# A nanobody on an M15A peptidase domain, side chain by side chain

Let's begin with a phenylalanine. It sits on a strand of our target, a peptidase M15A C-terminal domain-containing protein from Bacteroidota, and side chains from the nanobody's CDR1, CDR2 and framework gather around its ring.

Here is the target: MGFDEQFAPSQDVINNLRLLCENVLQPLRESLGRGVFVNSGYRAPRTNEAVGGSRTSQHLTGQAADIEVGHLTIEQLYQRIKNSGLPFDQLIQEFDQWVHVSYTAAGGRKQCLRAVRENGKVKYIPD

And here is the starting nanobody: QVQLVESGGALVQPGGSLRLSCAASGFTSVLSTMRWYRQAPGKEREWVAGINSDEGITSYEDSVKGRFTISRDDARNTVYLQMNSLKPEDTAVYYCAKKVIYSGGEAETYWGQGTQVTVSS

Predicted structure:
């Protein structure tokens, strides 16, 4: 992979990742009794462009993670978090491939979306 | 032609250690994650550990956290699973998997053939 420079994020990004883990990911792990796999967290600008990241602001700042849980489908994980009372900002069921979840210290929107592909283009559908 | 080859499975005594390796070849450079799963006889395959390609963030199933460590060597395109304090319940075929994420949200998972780990006295 040739992205070694993206492993040196700013202190603000590190702080954001910590807050996401403390307020969302760790409580989720505890409530499930199962490990949470983080597919992606912070994305440096080059990495984000390489994957076509149209939702760039929160991965670029370390405020979001794309996750899976081994004993749940993506839809089950999405619904579990949606109904959980966890203080997320944005929750997205992405393509039945992972769940995107974010946190901001300023208070969360609790925005729930689904990402689907229509005619080769990504659409975000409110839920 | 993409390929994942696991190695390092063996018979060990309880409390012992093993290191599994998974060599990846034929993959293009895209966002991906490397993962270890295991399947004991008569049980469903379960996720054990994972590492993402971008940040090197590691994740573990609760039953192995603190005993197993996933790591990678980018120069060799190889992922490792260091397994310490092994228990009979860790006996399983261990599979390496790579989930490749393409632009636009398309993803595909590739599997190795597996390597047997047996923990018994």
């Amino acid at each position: 992979m040739g992205f070694d420079e993206q492993f040196a994020p700013s202190q603000d990004v590190i702080n954001n990742l910590r807050l996401l883990c403390e307020n969302v990911l760790q409580p989720l792990r505890e409530s499930l009794g199962r490990g949470v796999f983080v597919n992606s967290g912070y994305r440096a600008p080059r990495t984000n462009e390489a994957v076509g990241g149209s939702r760039t602001s929160q991965h670029l700042t370390g405020q979001a993670a794309d996750i899976e849980v081994g004993h749940l489908t993506i839809e089950q994980l999405y619904q579990r978090i949606k109904n959980s009372g966890l203080p997320f900002d944005q929750l997205i069921q992405e393509f039945d491939q992972w769940v995107h979840v974010s946190y901001t210290a300023a208070g969360g929107r609790k925005q729930c979306l689904r990402a689907v592909r229509e005619n080769g283009k990504v659409k975000y559908i409110p839920d | 032609q993409v390929q994942l080859v696991e190695s390092g499975g063996a018979l060990v005594q309880p409390g012992g250690s093993l290191r599994l390796s998974c060599a990846a070849s034929g993959f293009t450079s895209v966002l991906s994650t490397m993962r270890w799963y295991r399947q004991a006889p008569g049980k469903e395959r379960e996720w054990v550990a994972g590492i993402n390609s971008d940040e090197g963030i590691t994740s573990y199933e609760d039953s192995v956290k603190g005993r197993f460590t996933i790591s990678r060597d980018d120069a060799r395109n190889t992922v490792y699973l260091q397994m310490n304090s092994l228990k009979p319940e860790d006996t399983a075929v261990y599979y390496c998997a790579k989930k490749v994420i393409y632009s636009g949200g398309e993803a595909e998972t590739y599997w190795g053939q597996g390597t047997q780990v047996t923990v018994s006295s």

Every structure and binding effect we discuss is computed, and none is measured. Numbering runs sequentially along each chain and follows no antibody scheme.

That phenylalanine is target F37, and against it lie binder T33, R35, W47 and S59. CDR2 follows the target from V38 to Y42, while CDR3 reaches target Q97, W98 and R117. Binder R35 and K99 both form salt bridges with target E68. This design is our first running best.

## CDR2 and the loops on either side

Trial 1 makes the substitutions L31W, I51V, S59L and K98T, and it ranks far worse. Originally, binder L31 rests on target V51 and S59 hydrogen-bonds to the backbone of target V38, while binder I51 and K98 hardly engage. Tryptophan may be too large, and a leucine side chain cannot hydrogen-bond, but the variant has no reliable pose in which to check either idea.

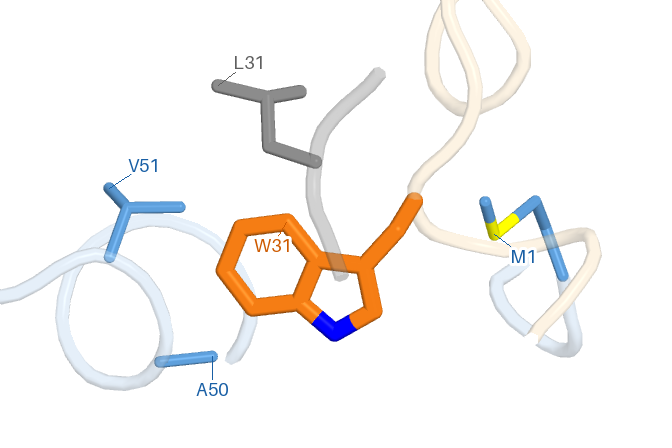
L31W laid onto the earlier pose, with the old side chain gray, the new one orange, and target M1, A50 and V51 blue. In every panel, a dashed line is a polar contact in that particular model; only those that persist from model to model count as bonds in the text.

Trial 2, with L31F, N52L, E55A and G105R, is strongly disfavored by the calculation. In CDR2, N52 hydrogen-bonds to the target backbone at N39, and E55 does so at target G41 and Y42. Their replacements have no polar side-chain groups to offer. That is a plausible cost, though the new complex is uncertain and the other substitutions may share the blame.

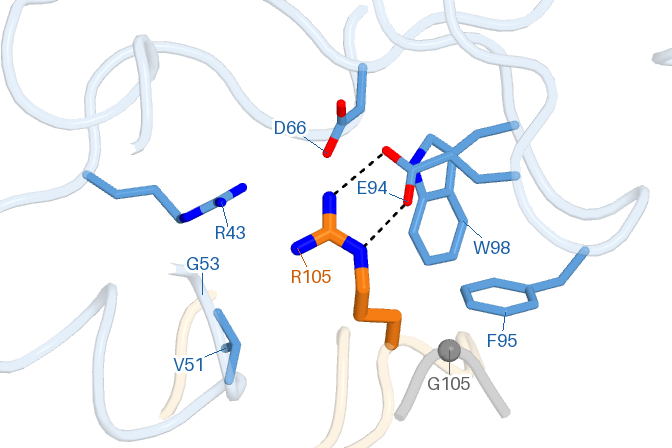
G105R with target V51, E94, F95 and W98.

In trial 3, I57M and E106D leave the ranking about the same. Methionine lies against target V38 as isoleucine does. In CDR3, aspartate forms a salt bridge with target R117, which glutamate only grazes, but binder N52 loses its hydrogen bond to target N39. Gain and loss may cancel, and we keep the starting design.

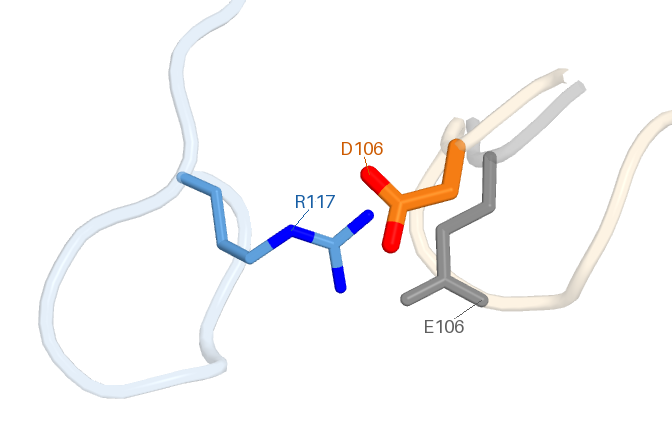
E106D with target R117.

Trial 4 pairs N52Y with I101V and is predicted to weaken binding greatly. Tyrosine puts a large ring where a small amide meets the backbone of target N39, while valine shortens the CDR3 side chain on target W98. Crowding at the strand is a reasonable guess, but the calculation cannot place this variant with confidence.

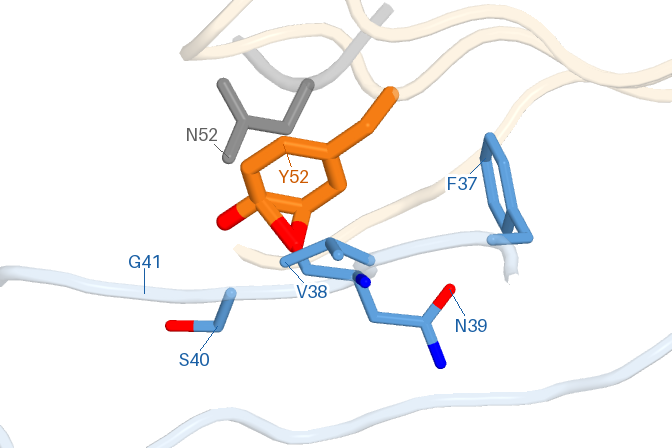
N52Y with the target stretch from F37 to G41.

Trial 5 brings D54N and E55D, and the result is inferior by the score. Binder D54 starts out against target Q6 and T47, and asparagine removes its charge. At binder position 55, aspartate keeps the charge but is a carbon shorter, so it may fall short of the target backbone at G41 and Y42. The new contacts remain unresolved.

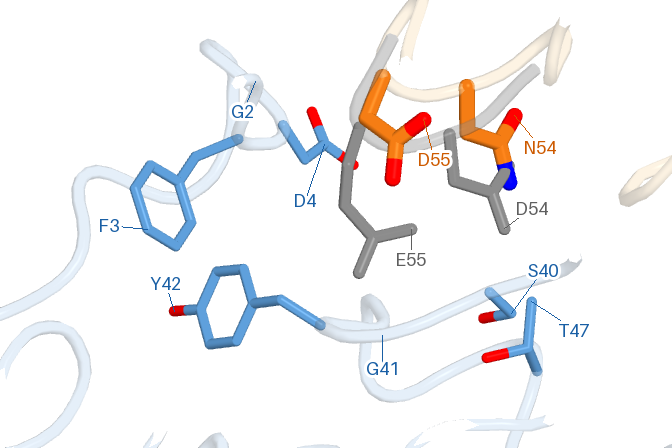
E55D and D54N with target S40, G41, Y42 and T47.

With N52L and E106Y, trial 6 ranks far worse. Binder E106 has little contact to lose, whereas leucine again removes the amide that bonds to target N39. No dependable pose emerges. Every variant that replaces binder N52 has fared badly, which suggests a need for a small polar residue, although it never changes alone.

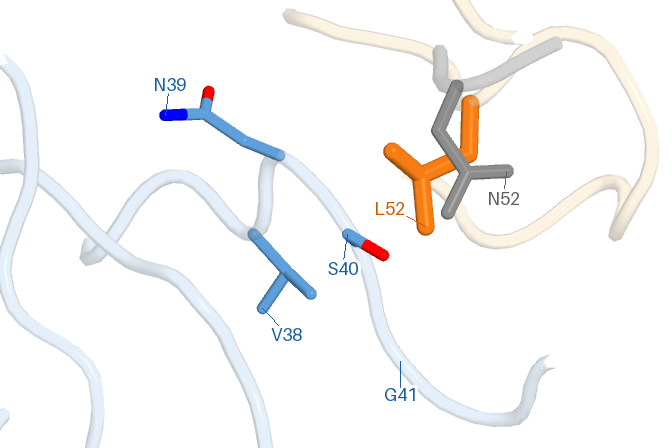
N52L with target V38, N39, S40 and G41.

Trial 7 combines E55K and S103F, and the calculation heavily disfavors it. Glutamate can accept hydrogen bonds from the backbone of target G41 and Y42, and lysine cannot. Phenylalanine also adds bulk where binder S103 only brushes target V51, G52 and R117. Either could explain why the model settles on no clear arrangement.

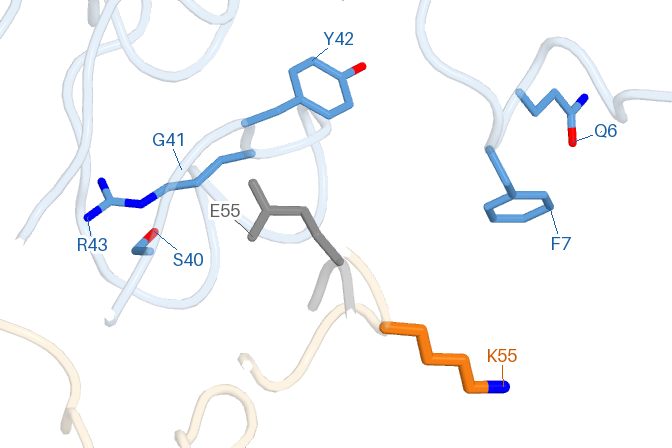
E55K with target S40, G41, Y42 and R43.

Trial 8, L31G with G104D, is far inferior by the score. Glycine removes the CDR1 side chain that covers target V51. Aspartate adds a side chain where the CDR3 backbone hydrogen-bonds to target R117, perhaps disturbing a turn that needs glycine. With the pose in doubt, we cannot tell which matters more.

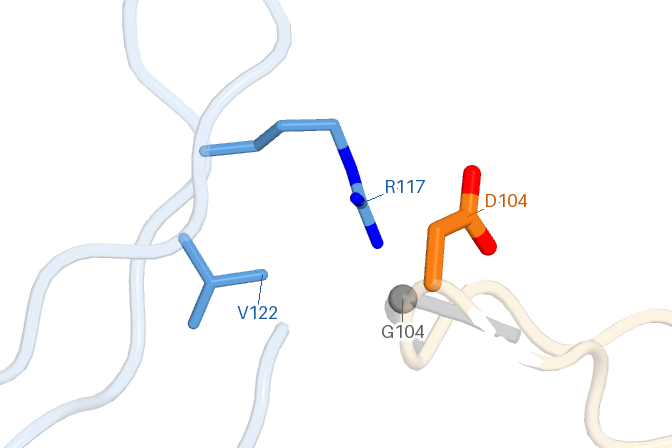
G104D with target R117 and V122.

## Around the target helix at T47 and V51

Trial 9 introduces S53I and D54V in CDR2, and it ranks better. Binder position 53 gives up a faint contact with target F7. Position 54 goes from resting on target Q6 and T47 to skimming target M1, F7 and T47. Nearby, binder E55 gains packing and a hydrogen bond with target S40, while losing its packing on target G41 and its bond to target Y42. These contacts do not clearly explain the gain. Both substitutions enter the running best.

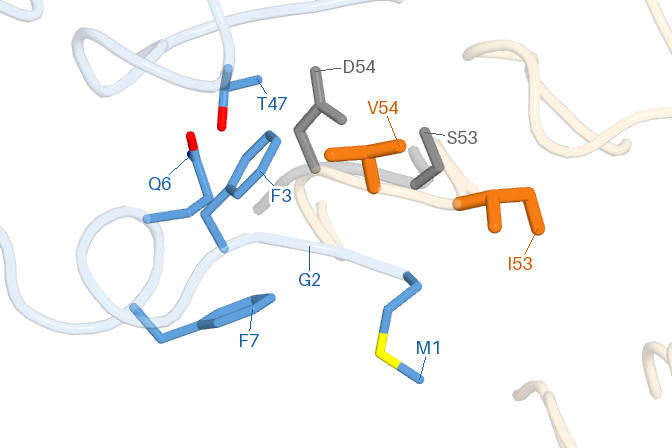
D54V and S53I with target M1, Q6, F7 and T47.

Trial 10 adds V30I and G105L, and is predicted to strengthen binding. Binder position 30 has no stable contact before or after. At position 105, glycine only grazes the target, but leucine lies against target V51 and F95, and its backbone hydrogen-bonds to target R117. Binder L31, E55 and I101 also gain packing, on target A50, G41 and V51 respectively. Leucine probably fills a hydrophobic gap. This variant becomes the running best.

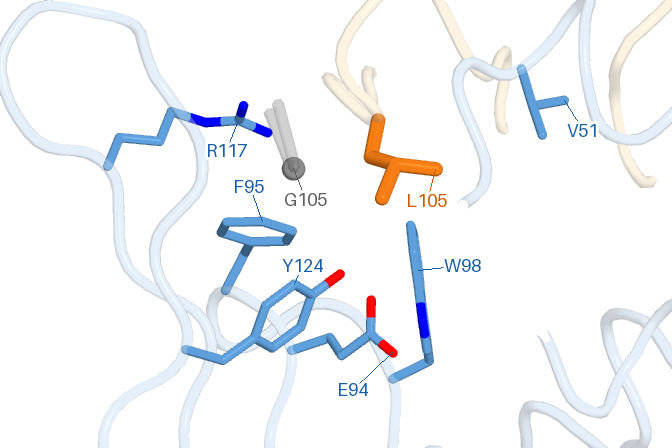
G105L with target V51, F95, W98 and R117.

For trial 11 we have T33L and V54Y, which rank far worse. Binder T33 fits against target F37 and N39, and in the running best V54 leans on target Q6. Both replacements are larger, so crowding is plausible, but there is no trustworthy structure to show it.

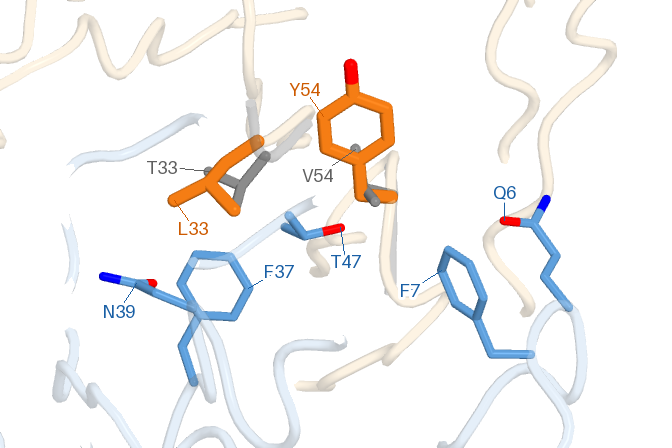
V54Y and T33L with target Q6, F7, F37, N39 and T47.

Trial 12 makes I57F and L105G, and is disfavored by the calculation. Phenylalanine barely reaches target V38, where isoleucine sits snugly. Returning to glycine loses the packing on target V51 and F95 and the backbone bond to target R117. Binder I101 also leaves target V51, and K99 loses a hydrogen bond to target Q97. This supports our reading of the leucine, though I57F may contribute.

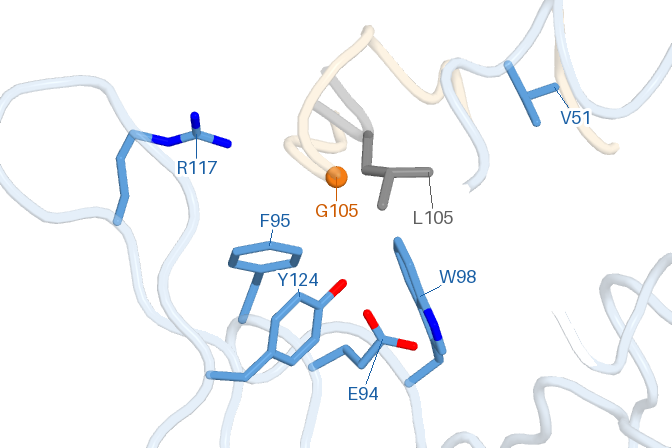
L105G with target V51, F95, W98 and R117.

## The F37 strand and the W98 patch

Trial 13 carries L31I, R35S, G50E and I101F, and is predicted to weaken binding sharply. Binder R35 lies on target F37, hydrogen-bonds to target N39 and pairs with target E68, and serine seems too short to do all that. G50E also brings a charge near that phenylalanine, while the other substitutions reshape side chains on target V51. The variant cannot be placed reliably, and the causes stay entangled.

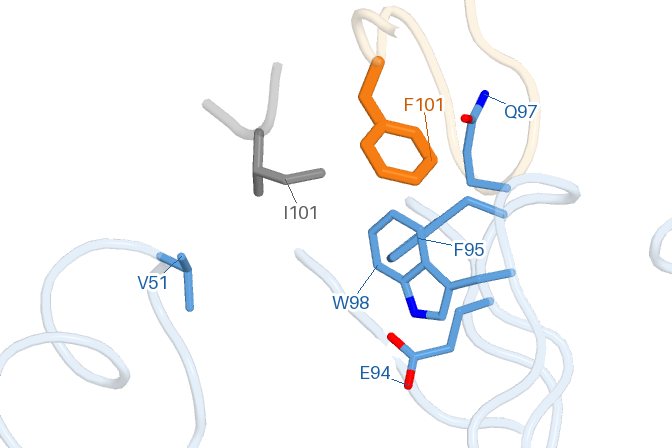
I101F laid onto the earlier pose, with target V51, F95 and W98.

In trial 14, I30M, L31F, I57P and A107S prove much inferior by the score. Binder L31 covers target A50 and V51, I57 meets target V38, and A107 meets target Q97. A ring may fit the helix poorly, or proline may distort CDR2. The predicted complex is too uncertain to decide.

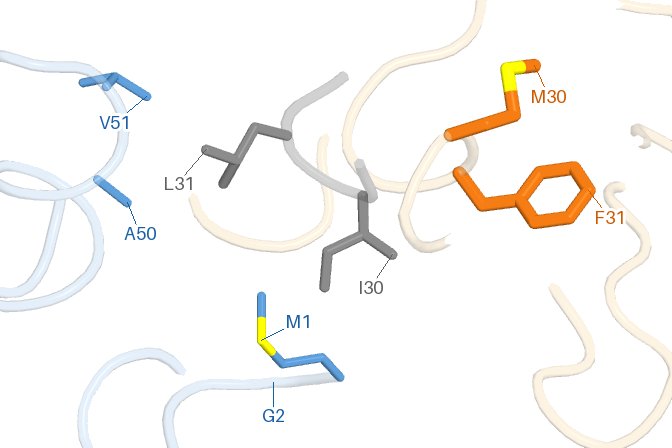
L31F and I30M laid onto the earlier pose, with target M1, G2, A50 and V51.

Trial 15 takes L31V, V54I, E55L and S59D, and the calculation strongly disfavors them. Leucine cannot keep the hydrogen bonds from binder E55 to target S40 and G41, and aspartate would set a charge against target F37. Both look costly, as may shortening binder L31, but we have only the old contacts to reason from.

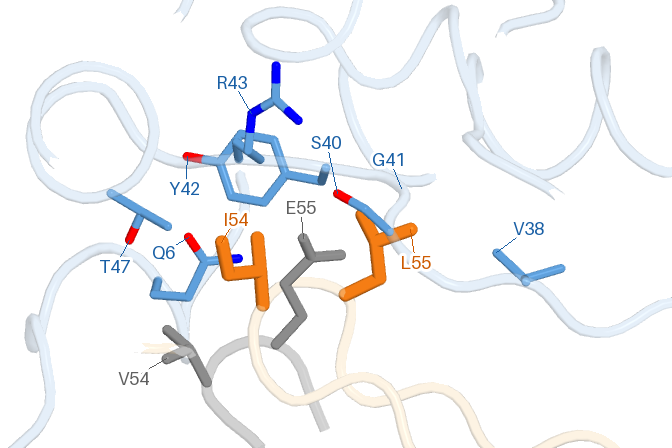
E55L and V54I laid onto the earlier pose, with target Q6, S40, G41 and Y42.

Trial 16 combines V54N, S59A, I101V and E106Y, and is superior by the score. Asparagine lets go of target Q6. Alanine stays on target F37 without serine's bond to target V38, and valine retains target V51 and W98. Tyrosine lies against target R117, giving up the salt bridge that glutamate makes in the running best, and an aromatic ring can suit arginine's flat charged group.

Elsewhere, binder I30 settles on target T47 and A50, and W47 reaches target G70, while binder L31 leaves target A50 and E55 leaves target S40. The new packing may outweigh the lost polar contacts, but no single substitution can claim the credit. Notice that I101V and E106Y also appear in trials 4 and 6, which points toward the loss of binder N52 as the trouble there. All four substitutions go into the running best.

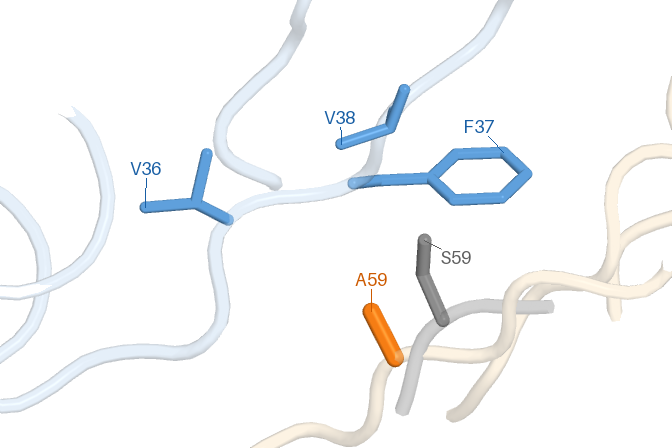
S59A with target V36, F37 and V38.

Trial 17, S32Q with T33S in CDR1, ranks worse. Binder position 32 makes no lasting contact in either form. Serine at 33 keeps target F37 but loses target N39, suggesting that threonine's methyl group fills useful space. Binder A107 gains contact with target W98, apparently without making up the difference.

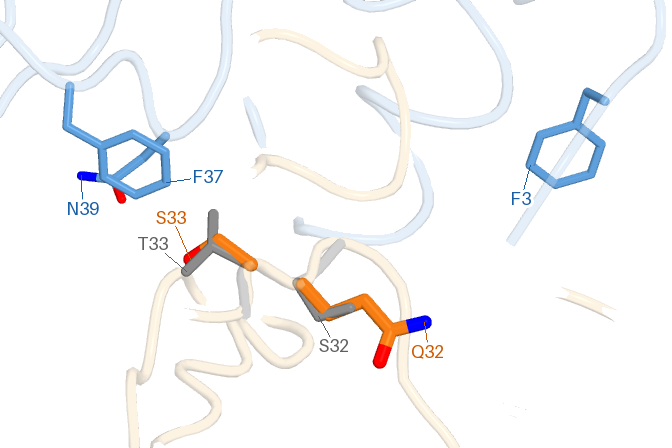
T33S and S32Q with target F3, F37 and N39.

Trial 18 makes I30L, L31N, N54L and K99T, and binding is predicted to weaken greatly. Binder K99 forms a salt bridge with target E68 and hydrogen-bonds to both the side chain and backbone of target Q97. Threonine has neither its charge nor its reach. L31N also puts a polar group where leucine meets target V51. Both are likely losses, though no convincing pose confirms them.

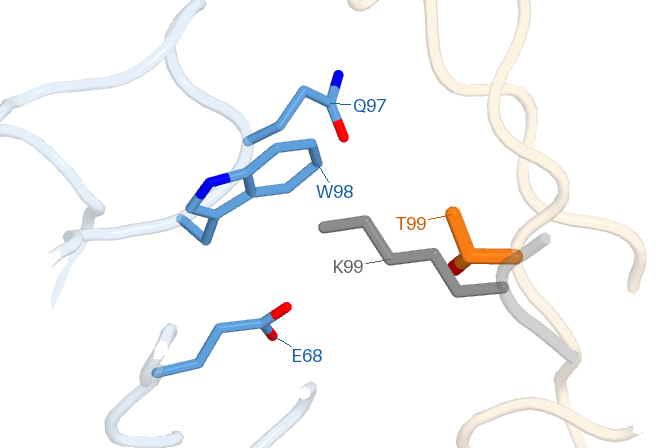
K99T laid onto the earlier pose, with target E68, Q97 and W98.

## The whole interface

The overall best is the design from trial 16. It ranks far better than the start, and its interface is predicted with confidence. Relative to the starting nanobody, it carries V30I, S53I, D54N, S59A, I101V, G105L and E106Y.

Here is its sequence: QVQLVESGGALVQPGGSLRLSCAASGFTSILSTMRWYRQAPGKEREWVAGININEGITAYEDSVKGRFTISRDDARNTVYLQMNSLKPEDTAVYYCAKKVVYSGLYAETYWGQGTQVTVSS

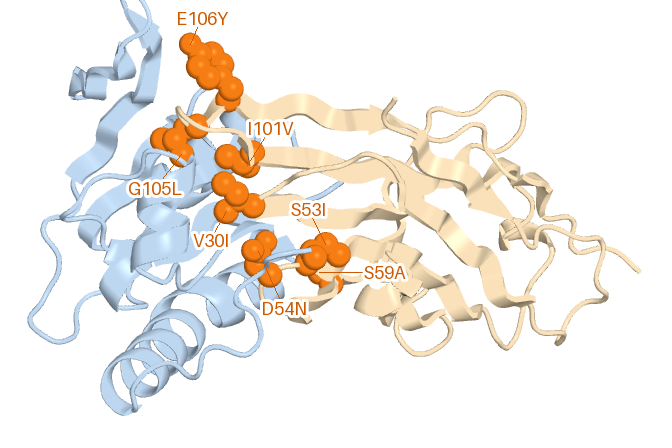
The final complex, with the target pale blue, the binder pale orange and the side chains that differ from the start as orange spheres.

So what does this target want? Around target F37, the predictions favor a close fit from binder T33, R35, W47 and a small residue at 59, with isoleucine or methionine at 57 against target V38. Along the target backbone from V38 to Y42, they favor the hydrogen-bonding side chains of binder N52 and E55. At target E68, they favor long, positive partners, binder R35 and K99.

Across the target's helix and its F95 and W98 patch, the preference is for aliphatic side chains: binder I30, L31, V101 and L105. Target R117 takes hydrogen bonds from the binder backbone at 104 and 105, and accepts either an acid or a tyrosine at 106.

The predictions disfavor designs that replace binder N52 or E55, remove the charge at 35 or 99, resize T33, or exchange L31. Those substitutions all come in company, so each warning is an inference. Taken together, the calculations favor keeping the polar anchors and adding moderately sized hydrophobic side chains around them.